Biochemist: The target is a DUF1488 family protein from Pigmentiphaga litoralis.

Target sequence: MTNQTAAGNTPVVDGTGVRFTLFHDTRGPVVVEIARSTLRRIFQARSDAPDDLLDAYVNHQARIHQVATVKVPSDGMLLLSDGDFASNPPNPSHS

Starting minibinder: SESLSKEERQQLRWLLDQYLNQLEIMRRRGAPPEAAREAYEVFLEQLPAFRRFVRRRRRRRRRR

The predicted pose of the binder on its target:
């Protein structure tokens, strides 16, 4: 019996974050987890409660999936954290 | 010219079910209508990726 951690096509919330599955063009289905702290700090989850984490994921899922899609997946689960969503990178102004 | 295989149809159904499940979550949680557009955009981005994945698998199988 094959264990699938993302429950297939529904997001799963646990103490470490929200896990979901995306379809990647070279790897097929890929399990992704976005960290609880990233949902809190970047995507403004109201609290650490599972419902608040799920709301943050759902309300921003297009951006979360887009970033996950361009990140090169390793074998196994892909982890997203704050660094993957840096919105203020140093650009040509050098500050 | 060629229709999808049984496995490919199952994978496409999986993508569709993912989108429908997201809509149901948003409905149950009272999400604003803008969240539904987010889910649709995710679905639309995955369709080209699925088609490329299918083409790569067909090339590998044709060598048999």
């Amino acid at each position: 019996m094959t264990n699938q951690t993302a429950a297939g096509n529904t997001p799963v919330v646990d103490g470490t974050g929200v896990r979901f599955t995306l379809f990647h063009d070279t790897r097929g289905p890929v399990v992704v987890e976005i960290a609880r702290s990233t949902l809190r700090r970047i995507f403004q989850a109201r609290s650490d409660a599972p419902d608040d984490l799920l709301d943050a994921y759902v309300n921003h899922q297009a951006r979360i999936h887009q970033v996950a899609t361009v990140k090169v997946p390793s074998d196994g689960m892909l982890l997203l954290s704050d660094g993957d969503f840096a919105s203020n990178p140093p650009n040509p102004s050098h500050s | 010219s060629e229709s999808l295989s049984k496995e490919e149809r199952q994978q496409l159904r999986w993508l569709l079910d993912q989108y429908l499940n997201q809509l149901e979550i948003m409905r149950r949680r009272g999400a604003p209508p803008e969240a539904a557009r987010e889910a649709y955009e995710v679905f639309l981005e995955q369709l080209p990726a699925f088609r490329r994945f299918v083409r790569r698998r067909r090339r590998r199988r044709r060598r048999r």

All structures and binding effects discussed here are predictions, not measurements.

What does Gln46→Ala, in the binder's second helix, do?

Structural biologist: It is predicted to weaken binding. Gln46 hydrogen-bonds to the backbone of target Phe23. Alanine's side chain cannot, which may explain why the variant has no reliable placement.

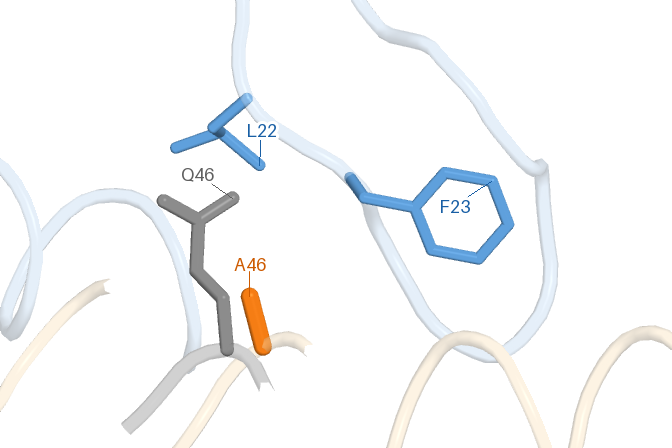
Gln46→Ala near target Leu22 and Phe23, with the old side chain gray, the new one orange and target residues blue. These views use one predicted model apiece and draw its polar contacts as dashes; the text counts only contacts that most of the models share.

Biochemist: And Ile25→Lys/Gln46→Ile?

Structural biologist: Predicted affinity is much lower. Ile25, in the first helix, rests against target Pro11. The new arrangement is uncertain, but adding charge at a nonpolar contact and losing glutamine's hydrogen bond could both hurt.

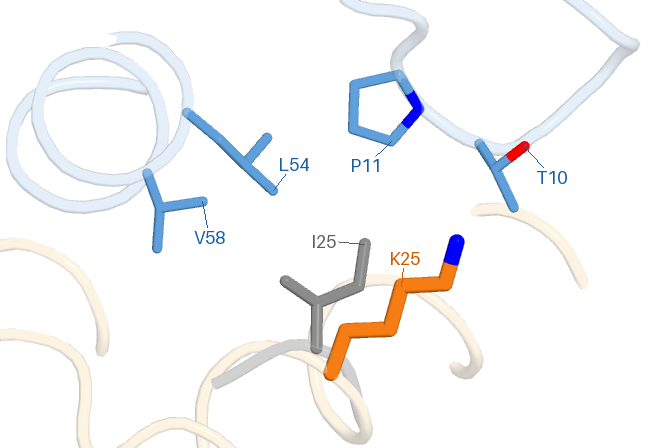
Ile25→Lys, overlaid on the baseline pose, with target Thr10, Pro11, Leu54 and Val58.

Biochemist: What about Ala39→Val/Val42→Ile, in the second helix?

Structural biologist: The predicted effect is negative. Ala39 grazes target Gln61, while Val42 nestles against target Gln61, Ala62 and His65. Extra bulk may crowd this patch, though no dependable pose emerges to show it.

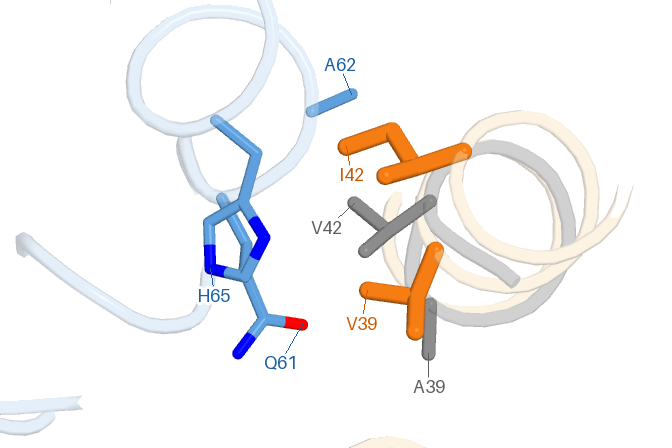
Ala39→Val/Val42→Ile beside target Gln61, Ala62 and His65.

Biochemist: How does Asp17→Leu/Glu38→Tyr fare?

Structural biologist: It is predicted to impair binding severely. Asp17, in the first helix, only brushes target Asn9, but Glu38, in the second, hydrogen-bonds to the backbone of target Ala62. A bulky ring might disrupt that bond; the new contacts are unresolved.

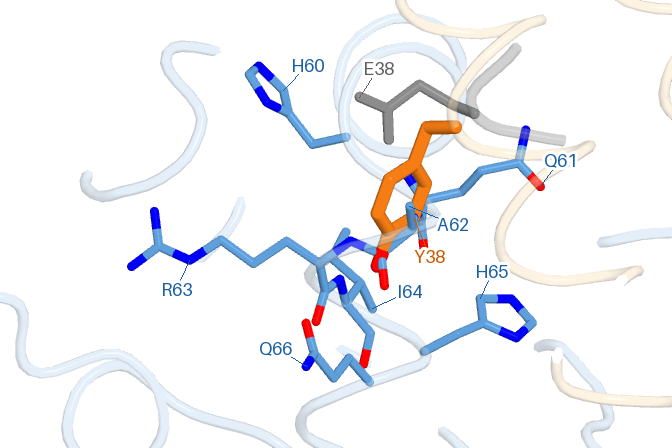
Glu38→Tyr, superimposed on the baseline pose, with target His60 through Gln66.

Biochemist: And Leu15→Tyr/Ala39→Gly?

Structural biologist: Predicted binding is greatly reduced, with no clear docking position. Leu15, in the first helix, lies against target Phe23. Tyrosine may fit poorly there, and glycine may loosen the second helix.

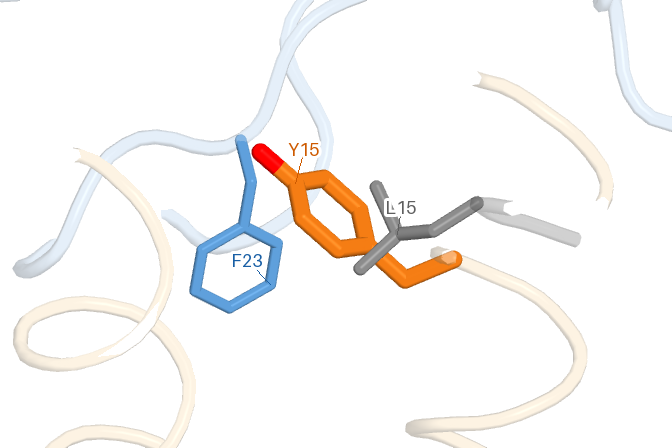
Leu15→Tyr beside target Phe23.

Biochemist: What does Ala39→Asp do alone?

Structural biologist: The predicted effect is strongly negative. The variant cannot be placed reliably, but alanine sits close to target Gln61, where a carboxylate would plausibly lose water without gaining a compensating partner.

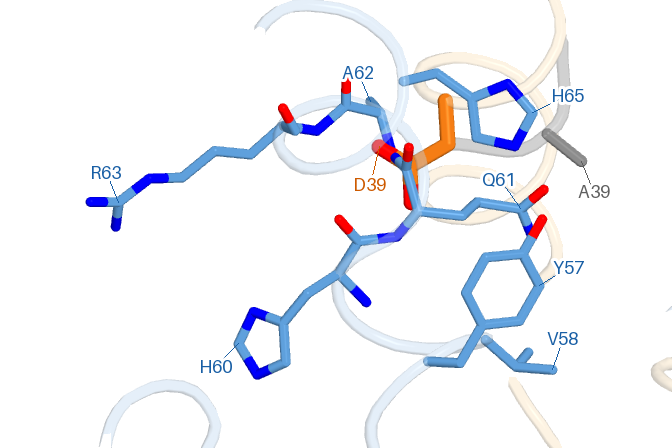
Ala39→Asp, overlaid on the baseline pose, among target residues including Val58, Gln61 and Ala62.

Biochemist: What about Ile25→Gly/Arg29→Glu, in the first helix?

Structural biologist: This step is predicted to weaken binding sharply. Arg29 forms salt bridges with target Asp51 and Asp55, which would probably repel glutamate. Glycine also removes the side chain covering target Pro11. The resulting geometry is uncertain.

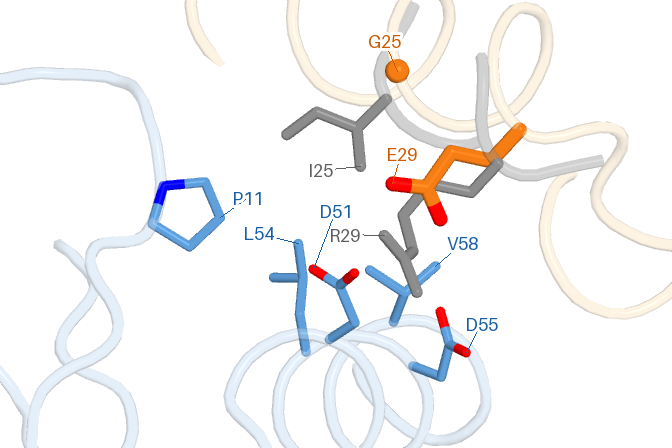
Ile25→Gly/Arg29→Glu, laid onto the baseline pose, with target Pro11, Asp51, Leu54, Asp55 and Val58.

Biochemist: And Glu45→Met/Phe53→Tyr, in the second helix?

Structural biologist: Predicted binding is improved, so this replaces the starting design as the baseline. Glu45 has no consistent partner, whereas methionine reaches target Ala62 and Gln66. Tyr53 keeps the ring's contacts with target Phe23, Asp25 and Gly28, trading Thr26 for Arg27. The added packing may help, but either edit could be responsible.

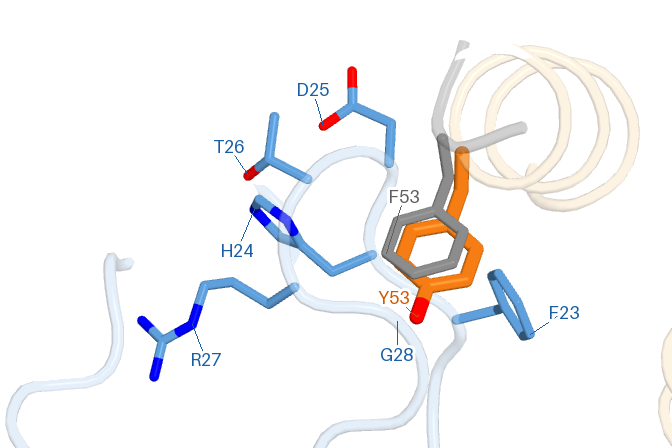
Phe53→Tyr alongside target Phe23 through Gly28.

Biochemist: What does Trp14→Phe/Gln22→Met do in the first helix?

Structural biologist: It is predicted to strengthen binding, and both edits carry forward. Phe14 meets target Gly8, Asn9 and Thr21, just as tryptophan does. Met22 retains glutamine's contact with target Pro11 and adds Tyr57, Val58 and Gln61, suggesting that a flexible nonpolar chain suits this largely hydrophobic patch. Binder Glu38 also gains a hydrogen bond to the backbone of target Gln61.

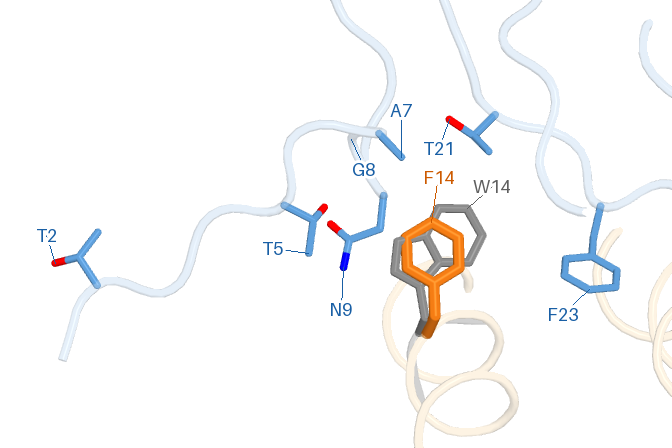
Trp14→Phe among target residues including Gly8, Asn9 and Thr21.

Biochemist: How about Ala35→Pro/Arg52→Lys?

Structural biologist: Predicted affinity is far lower, and the pose becomes unreliable. Ala35 skims target Val58, Asn59 and Gln61, and proline there could distort the second helix. Further along, lysine might not reproduce Arg52's salt bridge with target Asp25.

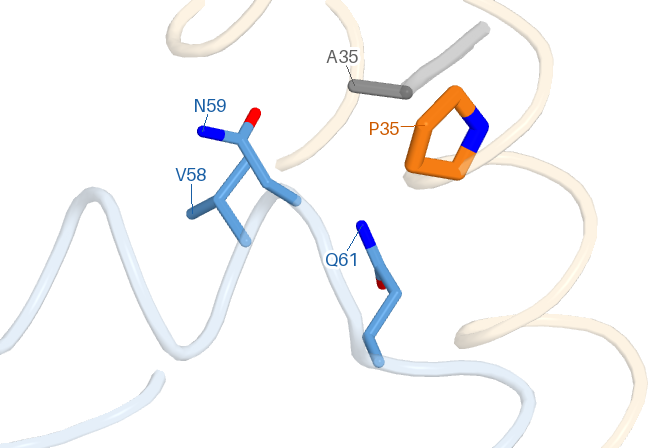
Ala35→Pro, superimposed on the baseline pose, with target Val58, Asn59 and Gln61.

Biochemist: And Ala39→Tyr/Ala49→Val, both in that helix?

Structural biologist: Predicted binding is reduced. Tyr39 engages target Gln61 more fully, and Val49 adds target Phe23 and His24 to alanine's Asp25 contact. Binder Ala35 gains a backbone hydrogen bond to Gln61. However, binder Met22 loses Gln61, and Glu38 loses its bonds to the target backbone, which may outweigh the gains.

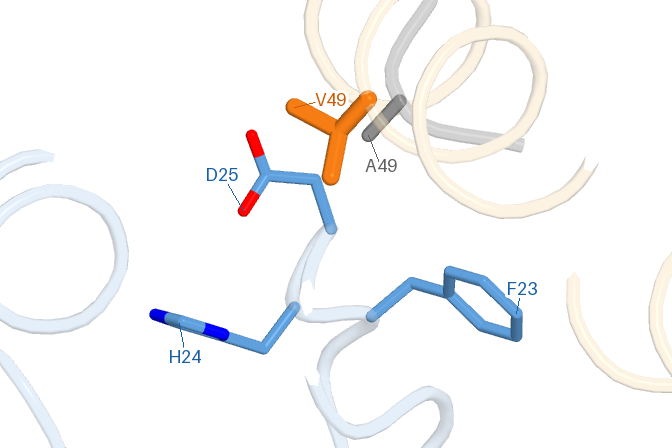
Ala49→Val beside target Phe23, His24 and Asp25.

Biochemist: What happens with Leu15→Ile?

Structural biologist: Predicted affinity is higher, making this the baseline. Both isomers touch target Phe23. The new contacts lie elsewhere: binder Arg29, Glu38 and Glu41 meet target Leu54, Asn59 and Ala62, respectively. Perhaps the different branching subtly reseats the helices.

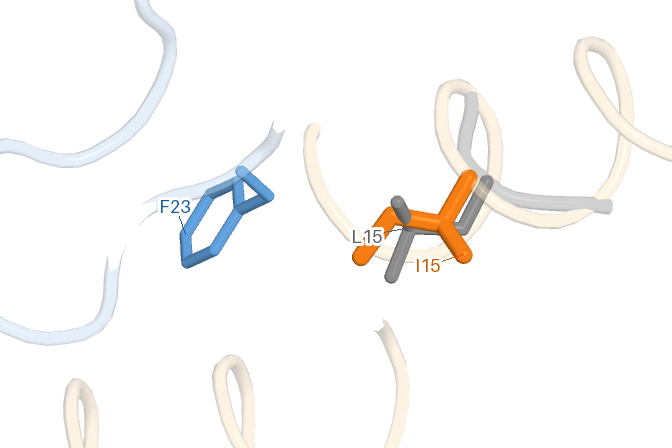
Leu15→Ile next to target Phe23.

Biochemist: And Val42→Ala?

Structural biologist: It is predicted to impair binding greatly. Alanine still touches target Gln61 and His65 but loses Ala62. Binder Met22, Pro32 and Glu38 also lose packing against target Tyr57, Asn59 and Gln61, respectively, although Arg29 gains a hydrogen bond to the backbone of target Asp51. Valine's bulk seems to support the surrounding interface.

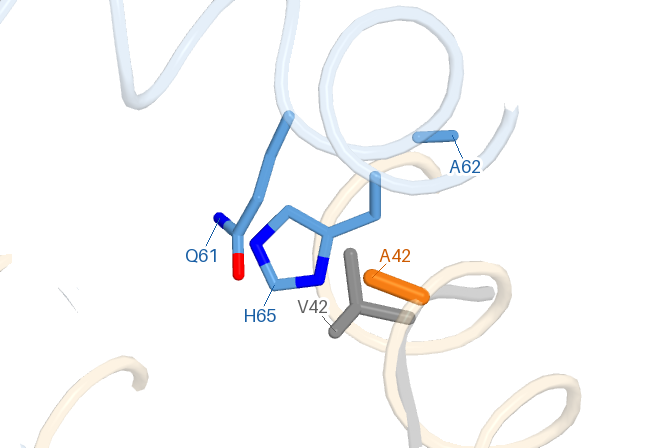
Val42→Ala with target Gln61, Ala62 and His65.

Biochemist: What about Ile25→Met/Ala49→Arg?

Structural biologist: The predicted effect is strongly negative. Met25 keeps target Pro11 and adds Leu54, while Arg49 gains a salt bridge with target Asp25 and reaches Thr69. Yet binder Met22 loses target Tyr57 and Val58, and binder Pro32 loses target Asn59. The new contacts may come at the expense of more useful packing.

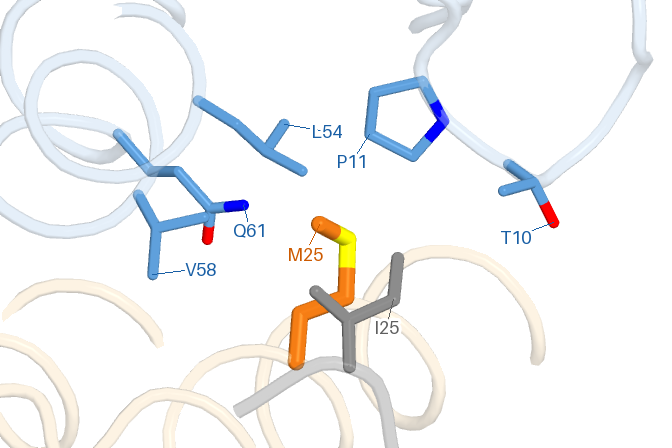
Ile25→Met among target Thr10, Pro11, Leu54, Val58 and Gln61.

Biochemist: How does Gln18→Arg/Arg56→Lys compare?

Structural biologist: Predicted affinity is lower. In the first helix, Arg18 stays against target Asn9 but exchanges a hydrogen bond to the backbone of target Thr21 for one to Tyr57. In the second, Lys56 replaces packing against target Thr26 with a hydrogen bond and forms a salt bridge with Asp25. Binder Arg29 loses target Leu54. The missing backbone bond may matter, but this step doesn't isolate it.

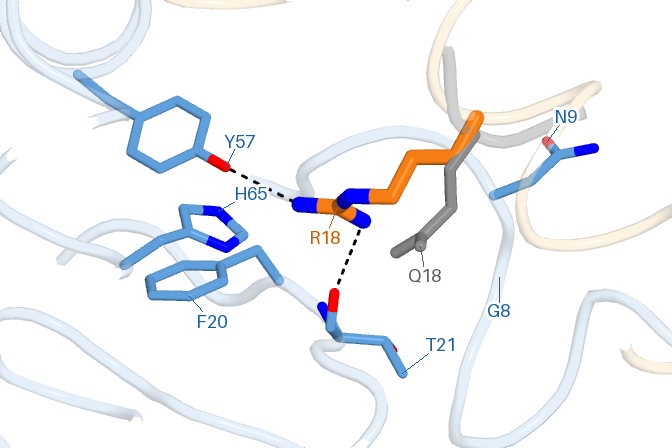
Gln18→Arg among target residues including Asn9, Thr21 and Tyr57.

Biochemist: And Ile15→Ala/Gln46→Glu?

Structural biologist: Predicted binding is sharply reduced, leaving no trustworthy pose. Both original residues touch target Phe23, and Gln46 also meets target Leu22. Alanine offers less nonpolar surface, and glutamate lacks the amide donor that Phe23's backbone may need.

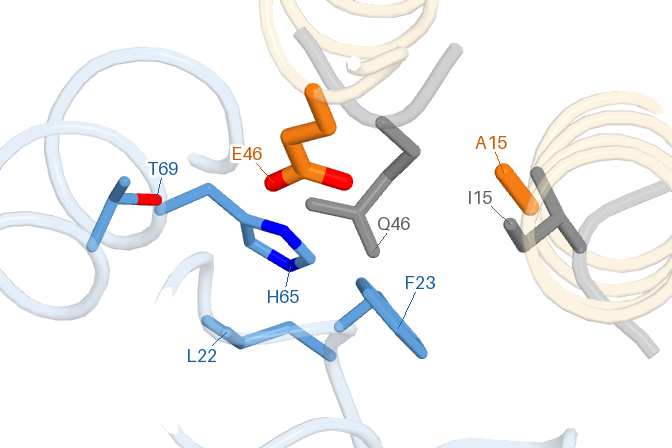
Ile15→Ala/Gln46→Glu with target Leu22, Phe23, His65 and Thr69.

Biochemist: What does Met26→Ile/Pro48→Ala do?

Structural biologist: It is predicted to improve binding, and both edits stay. The contacts don't explain why: binder position 26, in the first helix, touches target Val58 either way, and position 48 has no lasting partner. Removing proline may steady the second helix.

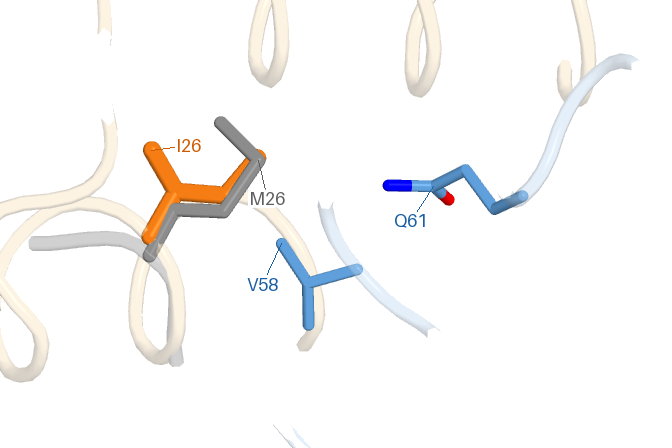
Met26→Ile near target Val58 and Gln61.

Biochemist: Which design is best overall?

Structural biologist: The one carrying Trp14→Phe/Leu15→Ile/Gln22→Met/Met26→Ile/Glu45→Met/Pro48→Ala/Phe53→Tyr. Its predicted affinity is much higher than the starting design's, and its interface is modelled with confidence.

Its sequence: SESLSKEERQQLRFILDQYLNMLEIIRRRGAPPEAAREAYEVFLMQLAAFRRYVRRRRRRRRRR

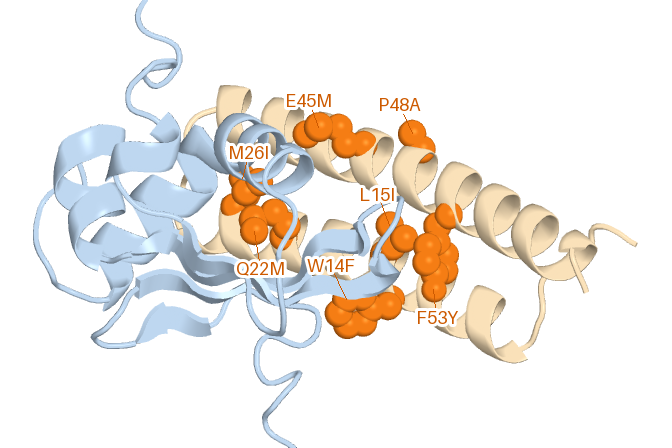
The final complex, with the target pale blue, the binder pale orange and side chains that differ from the start as orange spheres.

Biochemist: So what does this target want from a binder?

Structural biologist: The predictions favor nonpolar packing in neighboring patches. Target Phe23 is surrounded by binder Ile15, Ala49, Phe50 and Tyr53, with isoleucine preferred over leucine at 15. The target's Pro11, Tyr57 and Val58 surface takes binder Met22, Ile25 and Ile26. Binder Val42 and Met45 meet the target helix around His65, while Phe14 lays a ring against target Gly8, Asn9 and Thr21.

They also favor keeping the binder's polar anchors: Gln18, Glu38 and Gln46 for hydrogen bonds to the target backbone, Arg29 opposite target Asp51 and Asp55, and Arg52 and Arg56 opposite target Asp25.

The clearest things to avoid in the binder are alanine at 42 or 46 and aspartate at 39. Paired edits argue less directly against proline or glycine within the helices, charge reversal at 29, and larger side chains that gain contacts while disturbing those of Met22 or Glu38.